Student: The target is a bacterial DUF6678 family protein, with this sequence: METLTLRRYQTDILRNSWICIIFCDPKQNMADLVSRNKARKISNQRNLVALANDTKWKEFFSETKQQGIWLEFKFIDVAEPTKSTQSWVPTGYYIESMEFAPELFVFIEWVRSDDKTLLEIAERIGLVFLSSDKKVTVYGYK

The starting nanobody is: EVQLVESGGGVVQPGGSLRLSCVASRILVSEHIMAWYRQTPGNQRDWLATIRSDGRIGYADSVKGRFTVSRDNAKNTVYLQMNSLRPEDTALYYCRDRSTGYWGQGTLVTVSS

Backbone model:
């Protein structure tokens, strides 16, 4: 068994974007790359500064889900925020809901809630937030 | 200052029922996000149920179908009806005003045969 030879061959194949598409989930991988490039273009065009990464969002959504928090979502490519909902579910690096189409974390401009528990969670994780009279806003971009 | 006073805890046999009450002062429960939590020794407080000012209700999976949150705005009181109680429901139960962050003092529920 020539495991090193096979792994070297697989490594060379996978570095070719077309062959990586074949051995990976090509629709999923290409869609993610296209979407991340789109987010970068939109944020640059809007002069937005990225303030969160996938890891911080993953931790944030894990903790907020455990608290049953209703969130409004604003995405960088959508003019209006979503309605406040508890139906959101984090899956990998996507956020899903009955209230909006699935979207990558990298598209989250901000999330907002009238639940002050959001402030405690954002502060612990080290996300950038602003607290106003009735709402806490946690920023992916600002 | 906000005060939340829980009551209705006690000792109950497995399969039994209890109704907890949380009486609020200096806030209107009709205008705030009110929630129930429980805590066992050595563990963090676990969220159980939320009732929002607009009447929307959410439950943790662990209690869905057994526990019911409700409120009586005239009495400024939030309730937790607990049915089909199990020994693992033994805990200190807390009311929280999630709009201000204030906690009640807790009421002890013991489920024991």
């Amino acid at each position: 068994m020539e495991t090193l030879t096979l792994r070297r061959y697989q490594t060379d194949i996978l570095r070719n974007s077309w062959i990586c598409i074949i051995f990976c989930d090509p629709k999923q991988n290409m869609a993610d790359l296209v979407s991340r490039n789109k987010a970068r273009k939109i944020s640059n065009q809007r002069n937005l500064v990225a303030l969160a990464n996938d890891t911080k969002w993953k931790e944030f959504f894990s903790e907020t889900k455990q608290q049953g928090i209703w969130l409004e979502f604003k995405f960088i490519d959508v003019a209006e925020p979503t309605k406040s909902t508890q139906s959101w579910v984090p899956t990998g690096y996507y956020i899903e809901s009955m209230e909006f189409a699935p979207e990558l974390f990298v598209f989250i401009e901000w999330v907002r809630s009238d639940d002050k528990t959001l402030l405690e969670i954002a502060e612990r994780i080290g996300l950038v937030f602003l607290s106003s009279d009735k709402k806490v806003t946690v920023y992916g971009y600002k | 200052e906000v005060q939340l006073v829980e009551s209705g805890g006690g000792v109950v046999q497995p399969g039994g029922s209890l109704r907890l009450s949380c009486v609020a002062s200096r806030i209107l429960v009709s205008e705030h996000i009110m929630a129930w939590y429980r805590q066992t020794p050595g563990n963090q407080r676990d969220w159980l149920a939320t009732i929002r000012s607009d009447g929307r209700i959410g439950y943790a999976d662990s209690v869905k179908g057994r526990f019911t949150v409700s409120r009586d705005n005239a009495k400024n009181t939030v309730y937790l009806q607990m049915n089909s109680l199990r020994p693992e429901d033994t805990a200190l139960y807390y009311c929280r005003d999630r709009s201000t962050g204030y906690w009640g003092q807790g009421t002890l529920v013991t489920v024991s045969s």

Tutor: All the structures and binding effects we discuss are predicted by computation, and none is measured.

Student: Numbering each chain sequentially, what does I57Q in the binder's CDR2 do?

Tutor: Predicted binding is essentially unchanged, so the starting design remains the incumbent, our best so far. Isoleucine only grazes the target's W70, and glutamine does the same. With so little contact, it seems to matter little whether this side chain is greasy or polar.

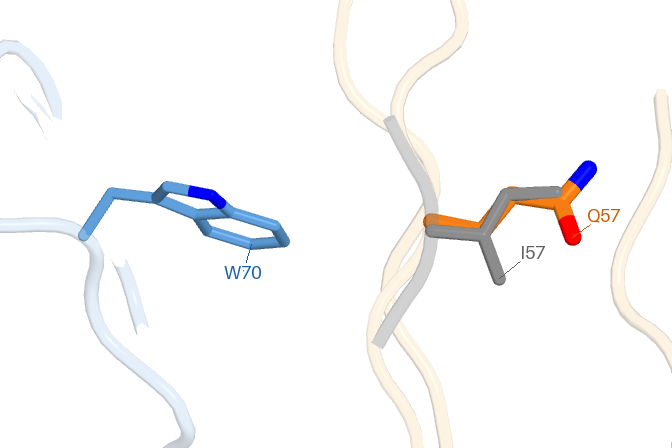
I57Q beside the target's W70, with the old side chain gray, the new one orange and target residues blue. These views use one predicted model apiece and draw its polar contacts as dashes; the text follows the consensus of the predictions, so the two can differ.

Student: What about I33N in CDR1 together with R96S in CDR3?

Tutor: That variant underperforms badly in silico and is dropped. In the incumbent, I33 rests against the target's D114 and D115, while R96 hydrogen-bonds to its T117 and forms a salt bridge with its E120. The variant cannot be placed reliably on the target. Serine lacks arginine's reach and charge, and asparagine lacks isoleucine's nonpolar surface, so either replacement could be responsible.

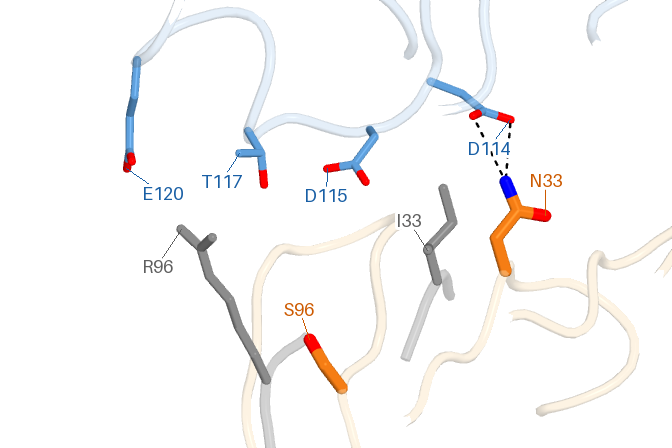
I33N and R96S with the target's D114, D115, T117 and E120.

Student: And R56K in CDR2 with R98K in CDR3?

Tutor: The pair is computed to be favorable, and this variant becomes the incumbent. K56 still leans on the target's W70, though arginine's hydrogen bond to the backbone of target S84 is gone. K98 preserves what R98 does: it hydrogen-bonds to the target's Q67 backbone, lies against D115 and forms a salt bridge with it, and makes a backbone-to-backbone hydrogen bond with K116. Both positions stay positive. The contacts don't explain the gain, and neither replacement can take the credit alone.

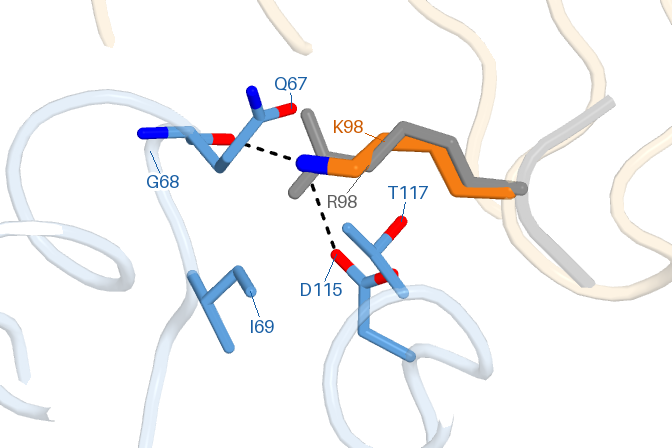
R98K among the target's Q67, G68, I69, D115 and T117.

Student: How does K98Y fare?

Tutor: It is strongly disfavored by the calculation, so K98 stays. No dependable binding arrangement emerges for the variant. Tyrosine can donate a hydrogen bond, but it cannot replace lysine's salt bridge to the target's D115, and its rigid ring may fit poorly where a flexible chain lies.

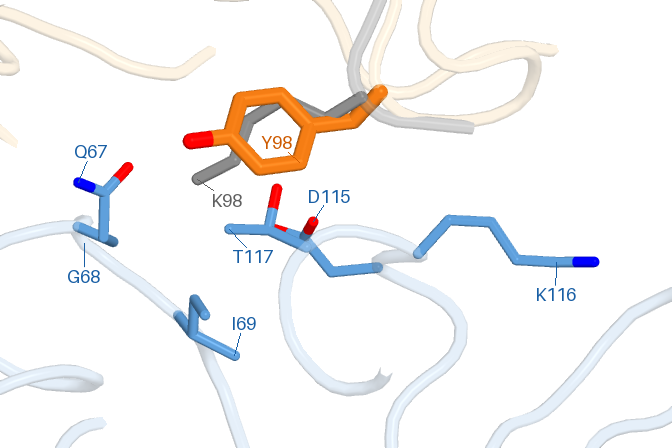
K98Y laid onto the earlier design's pose, with the target's Q67, G68, I69, D115, K116 and T117.

Student: What happens with G58A in CDR2?

Tutor: It outperforms the incumbent in silico and takes its place. Glycine only brushes the target's Q86, whereas alanine settles against the target's W70. The added methyl group probably supplies a little nonpolar contact with that large aromatic side chain. Alanine also restricts the backbone more than glycine does, which might steady this stretch of the binder.

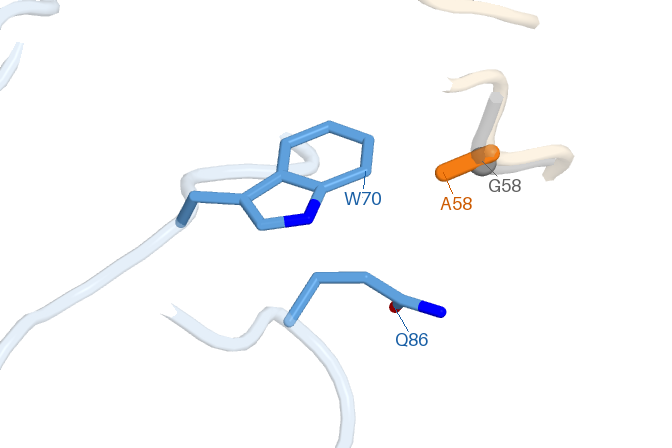
G58A near the target's W70 and Q86.

Student: What does R52G do, also in CDR2?

Tutor: Predicted binding is weaker, and the incumbent keeps R52. That arginine does double duty, lying against the target's W70 and forming a salt bridge with its D114. Glycine has no side chain to offer and makes no persistent contact with the target. Both interactions disappear together, so this variant cannot tell us which matters more.

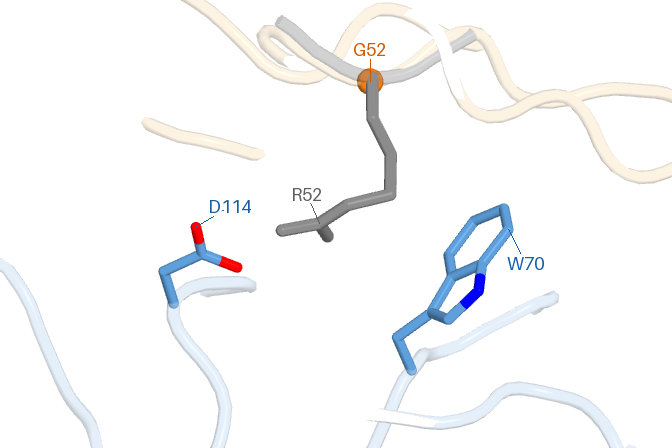
R52G with the target's W70 and D114.

Student: How about S99H in CDR3?

Tutor: This is expected to hurt a great deal, and it is not kept. S99 has only a glancing contact with the target's K116, yet with histidine the modelled complex becomes uncertain. Losing so faint a contact hardly explains that. Perhaps the larger ring crowds the target or disturbs the loop that presents the binder's neighboring K98.

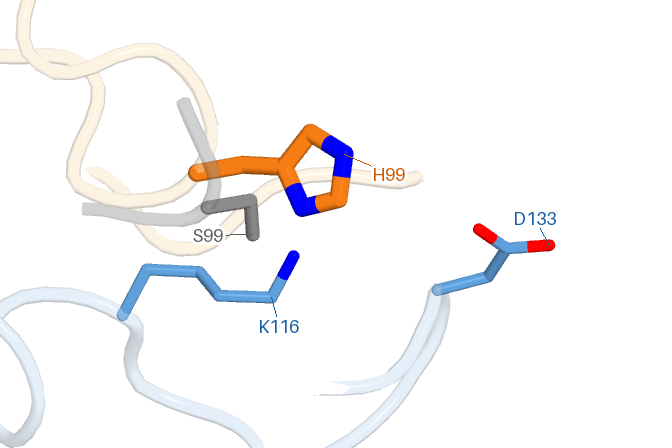
S99H with the target's K116 and D133.

Student: Back at the binder's position 98, what about K98Q?

Tutor: Predicted binding is much weaker, so lysine remains. Glutamine is flexible, polar and able to donate hydrogen bonds, but the calculation finds no convincing placement for this variant. It is shorter than lysine and uncharged. Taken with the tyrosine result, that suggests hydrogen bonding alone is insufficient, and that a positive charge must reach the target's D115.

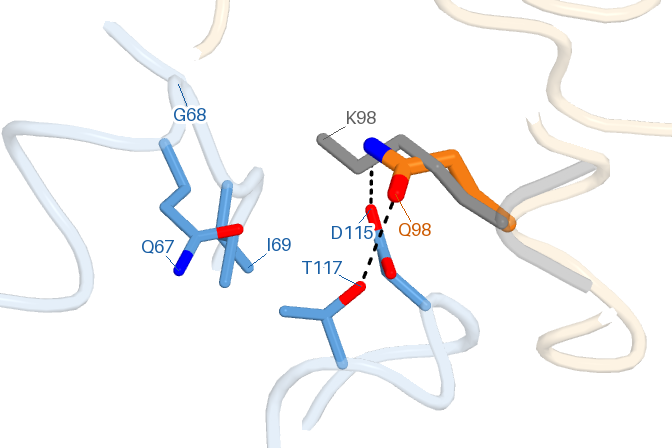
K98Q among the target's Q67, G68, I69, D115 and T117.

Student: What if CDR3 gets both R96T and S99P?

Tutor: The calculation heavily disfavors the combination, and the incumbent stands. The variant's position on the target is unresolved. Threonine is too short and neutral to reproduce R96's links to the target's T117 and E120. Proline, replacing the serine that skims the target's K116, removes a backbone NH and could reshape the loop. As before, R96 changes alongside another residue, so its own contribution is not isolated.

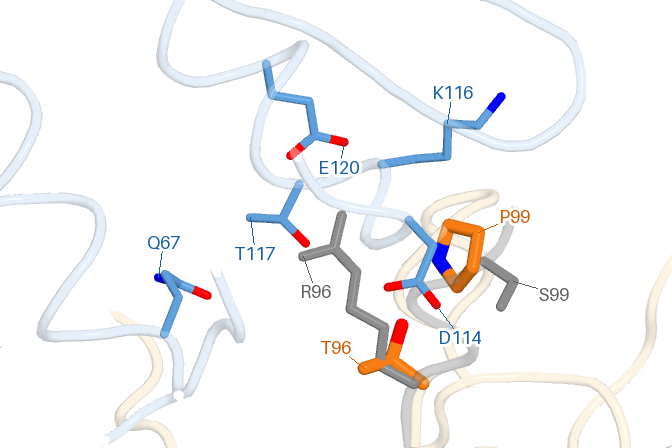
R96T and S99P laid onto the earlier design's pose, with the target's Q67, D114, K116, T117 and E120.

Student: What is the result for K56W?

Tutor: It underperforms in silico, so K56 is retained. Lysine rests on the target's W70, while tryptophan spreads across the target's G68, W70 and Q86. Meanwhile, the binder's A58 loses its own contact with W70. The bulky ring may displace a useful neighbor, and it also removes a positive charge. Touching more of the target does not necessarily mean fitting it better.

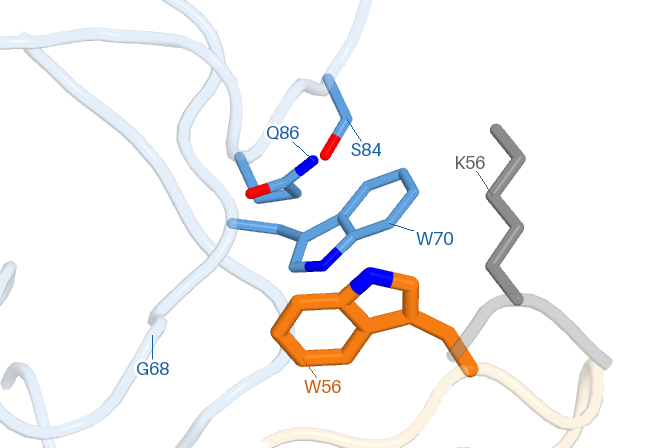
K56W with the target's G68, W70, S84 and Q86.

Student: And A58P combined with K98L?

Tutor: Together they are computed to be very unfavorable, and neither is adopted. There is no trustworthy structure from which to read new contacts. Leucine offers nonpolar surface but no charge for the target's D115, which fits the earlier results at position 98. Proline could also distort the backbone that holds A58 against the target's W70, although this pair cannot show that.

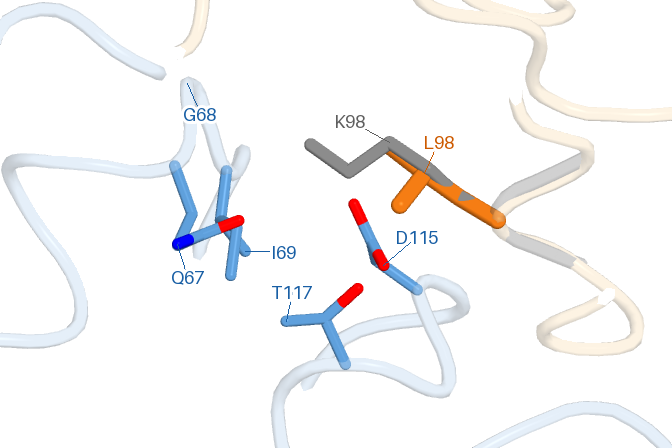
K98L laid onto the earlier design's pose, with the target's Q67, G68, I69, D115 and T117.

Student: What about A58V with K98W?

Tutor: This variant falls far below the incumbent in silico and is set aside. Again, no clear binding mode is found. Tryptophan puts a large neutral ring where lysine pairs with the target's D115, and valine adds branching where alanine meets the target's W70. Losing the charge might be enough to account for the result, so we cannot judge valine separately.

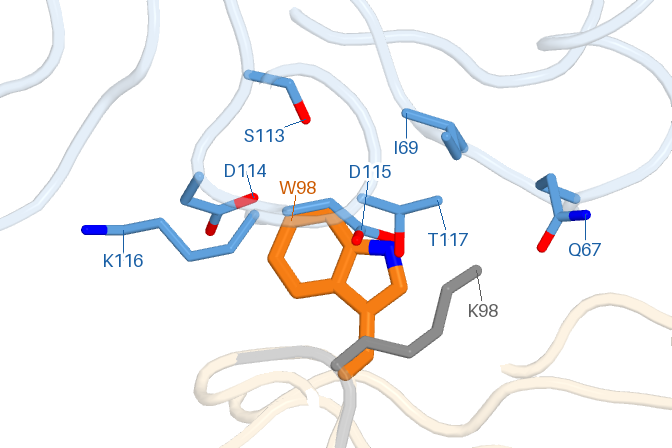
K98W laid onto the earlier design's pose, with the target's Q67, I69, S113, D114, D115, K116 and T117.

Student: How does A58L do on its own?

Tutor: It is expected to hurt severely, so alanine stays. Even with K98 intact, the binder no longer has a well-defined place on the target. Alanine improves on glycine in the predictions, yet leucine does far worse than alanine. The likely reading is that the space beside the target's W70 accommodates a methyl group but not a long, branched side chain.

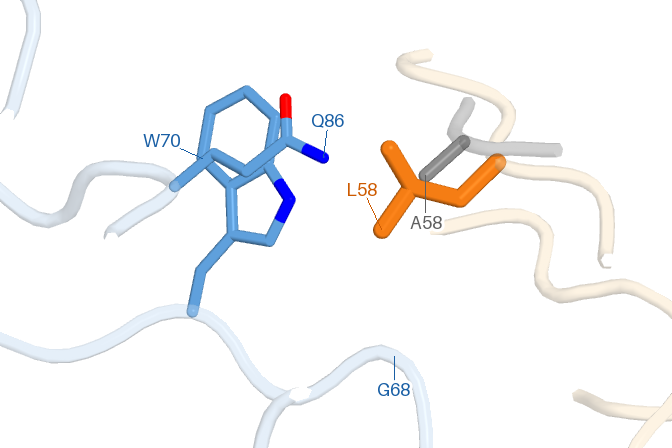
A58L with the target's G68, W70 and Q86.

Student: What does T50V in CDR2 do?

Tutor: Predicted binding is stronger, making this the new incumbent. Threonine and valine both sit against the target's W70, so the contact partner is unchanged. They have nearly the same shape, but valine carries a methyl where threonine has a hydroxyl. A fully nonpolar side chain plausibly suits the tryptophan ring better, without demanding extra room.

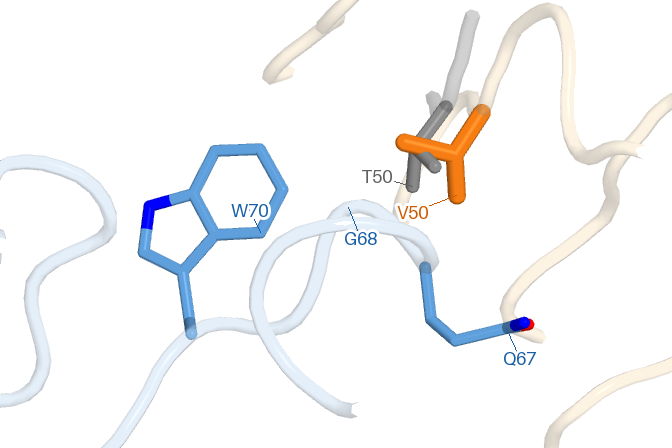
T50V with the target's Q67, G68 and W70.

Student: And R52I?

Tutor: That one is disfavored by the calculation, and R52 stays. Isoleucine maintains contact with the target's W70 but gives up the salt bridge to its D114. The binder's A58 gains a contact with the target's Q86, apparently without making up the difference. Together with the glycine result, this suggests that touching W70 is only part of arginine's value, and that its charge matters too.

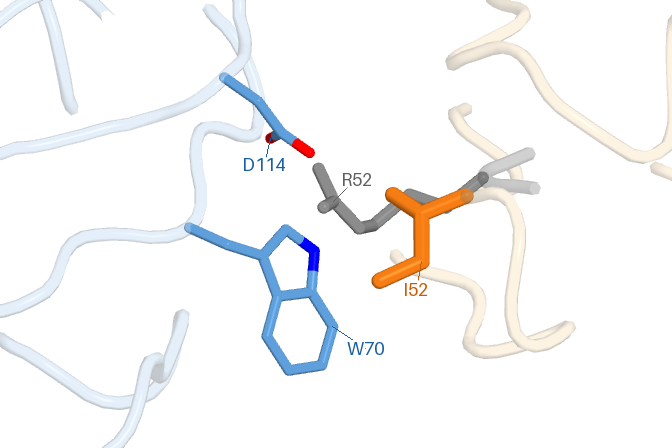
R52I with the target's W70 and D114.

Student: What about R52F together with I57Y?

Tutor: Predicted binding is far weaker, and the incumbent is unchanged. The variant has no reliable modelled arrangement. Phenylalanine cannot form R52's salt bridge with the target's D114, and tyrosine adds bulk where I57 only grazes the target's W70. The rings might crowd that area, but their effects cannot be separated.

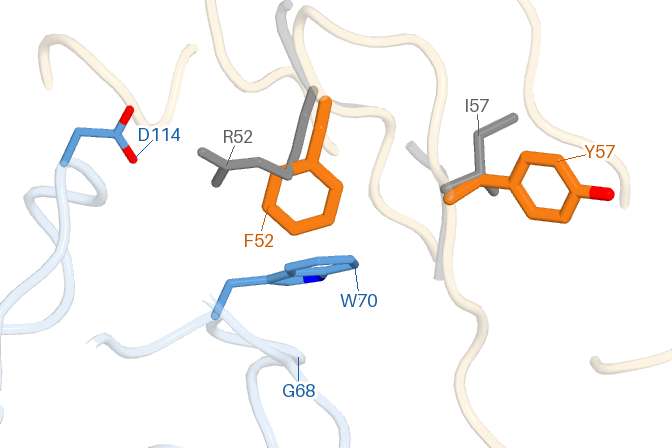
R52F and I57Y with the target's G68, W70 and D114.

Student: Which design comes out best overall?

Tutor: The one carrying T50V, R56K, G58A and R98K. It outperforms the starting nanobody by a wide margin in silico, although its predicted interface is only moderately confident. Its sequence is: EVQLVESGGGVVQPGGSLRLSCVASRILVSEHIMAWYRQTPGNQRDWLAVIRSDGKIAYADSVKGRFTVSRDNAKNTVYLQMNSLRPEDTALYYCRDKSTGYWGQGTLVTVSS

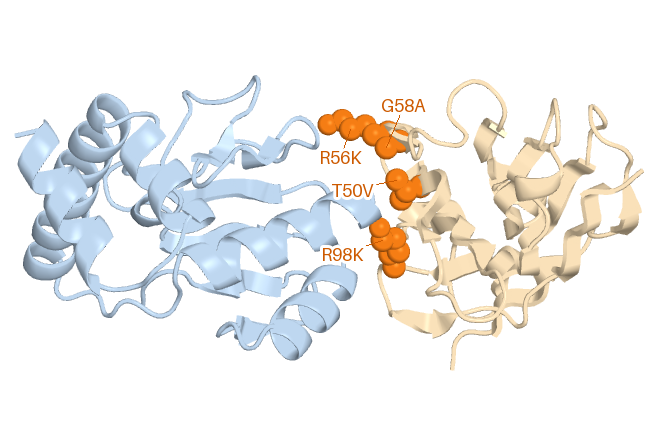
The whole final complex, with the target pale blue, the binder pale orange and side chains that differ from the start as orange spheres.

Student: So what does this target want from a binder?

Tutor: The predictions favor positive side chains that reach its acidic residues: binder R52 to target D114, K98 to D115, and R96 to E120. The evidence is strongest at 98, where lysine and arginine make the same contacts and every neutral variant fares much worse. Support for R96 comes only from paired replacements.

Around the target's W70, they favor closely fitting CDR2 side chains: nonpolar valine at 50, small alanine at 58, and flexible lysine rather than tryptophan at 56. Position 57 tolerates glutamine as well as isoleucine.

The binder's I33 rests against target D114 and D115. In the framework, Y37 hydrogen-bonds to target Q67, and W47 covers target Q66, Q67 and G68. None of these binder residues is varied alone, so their ideal chemistry remains open.

The calculations argue against removing the positive charges at binder positions 52 and 98, and against bulky replacements such as tryptophan at 56, leucine at 58 or histidine at 99. They favor keeping the salt bridges while refining the fit around the target's W70 in small steps.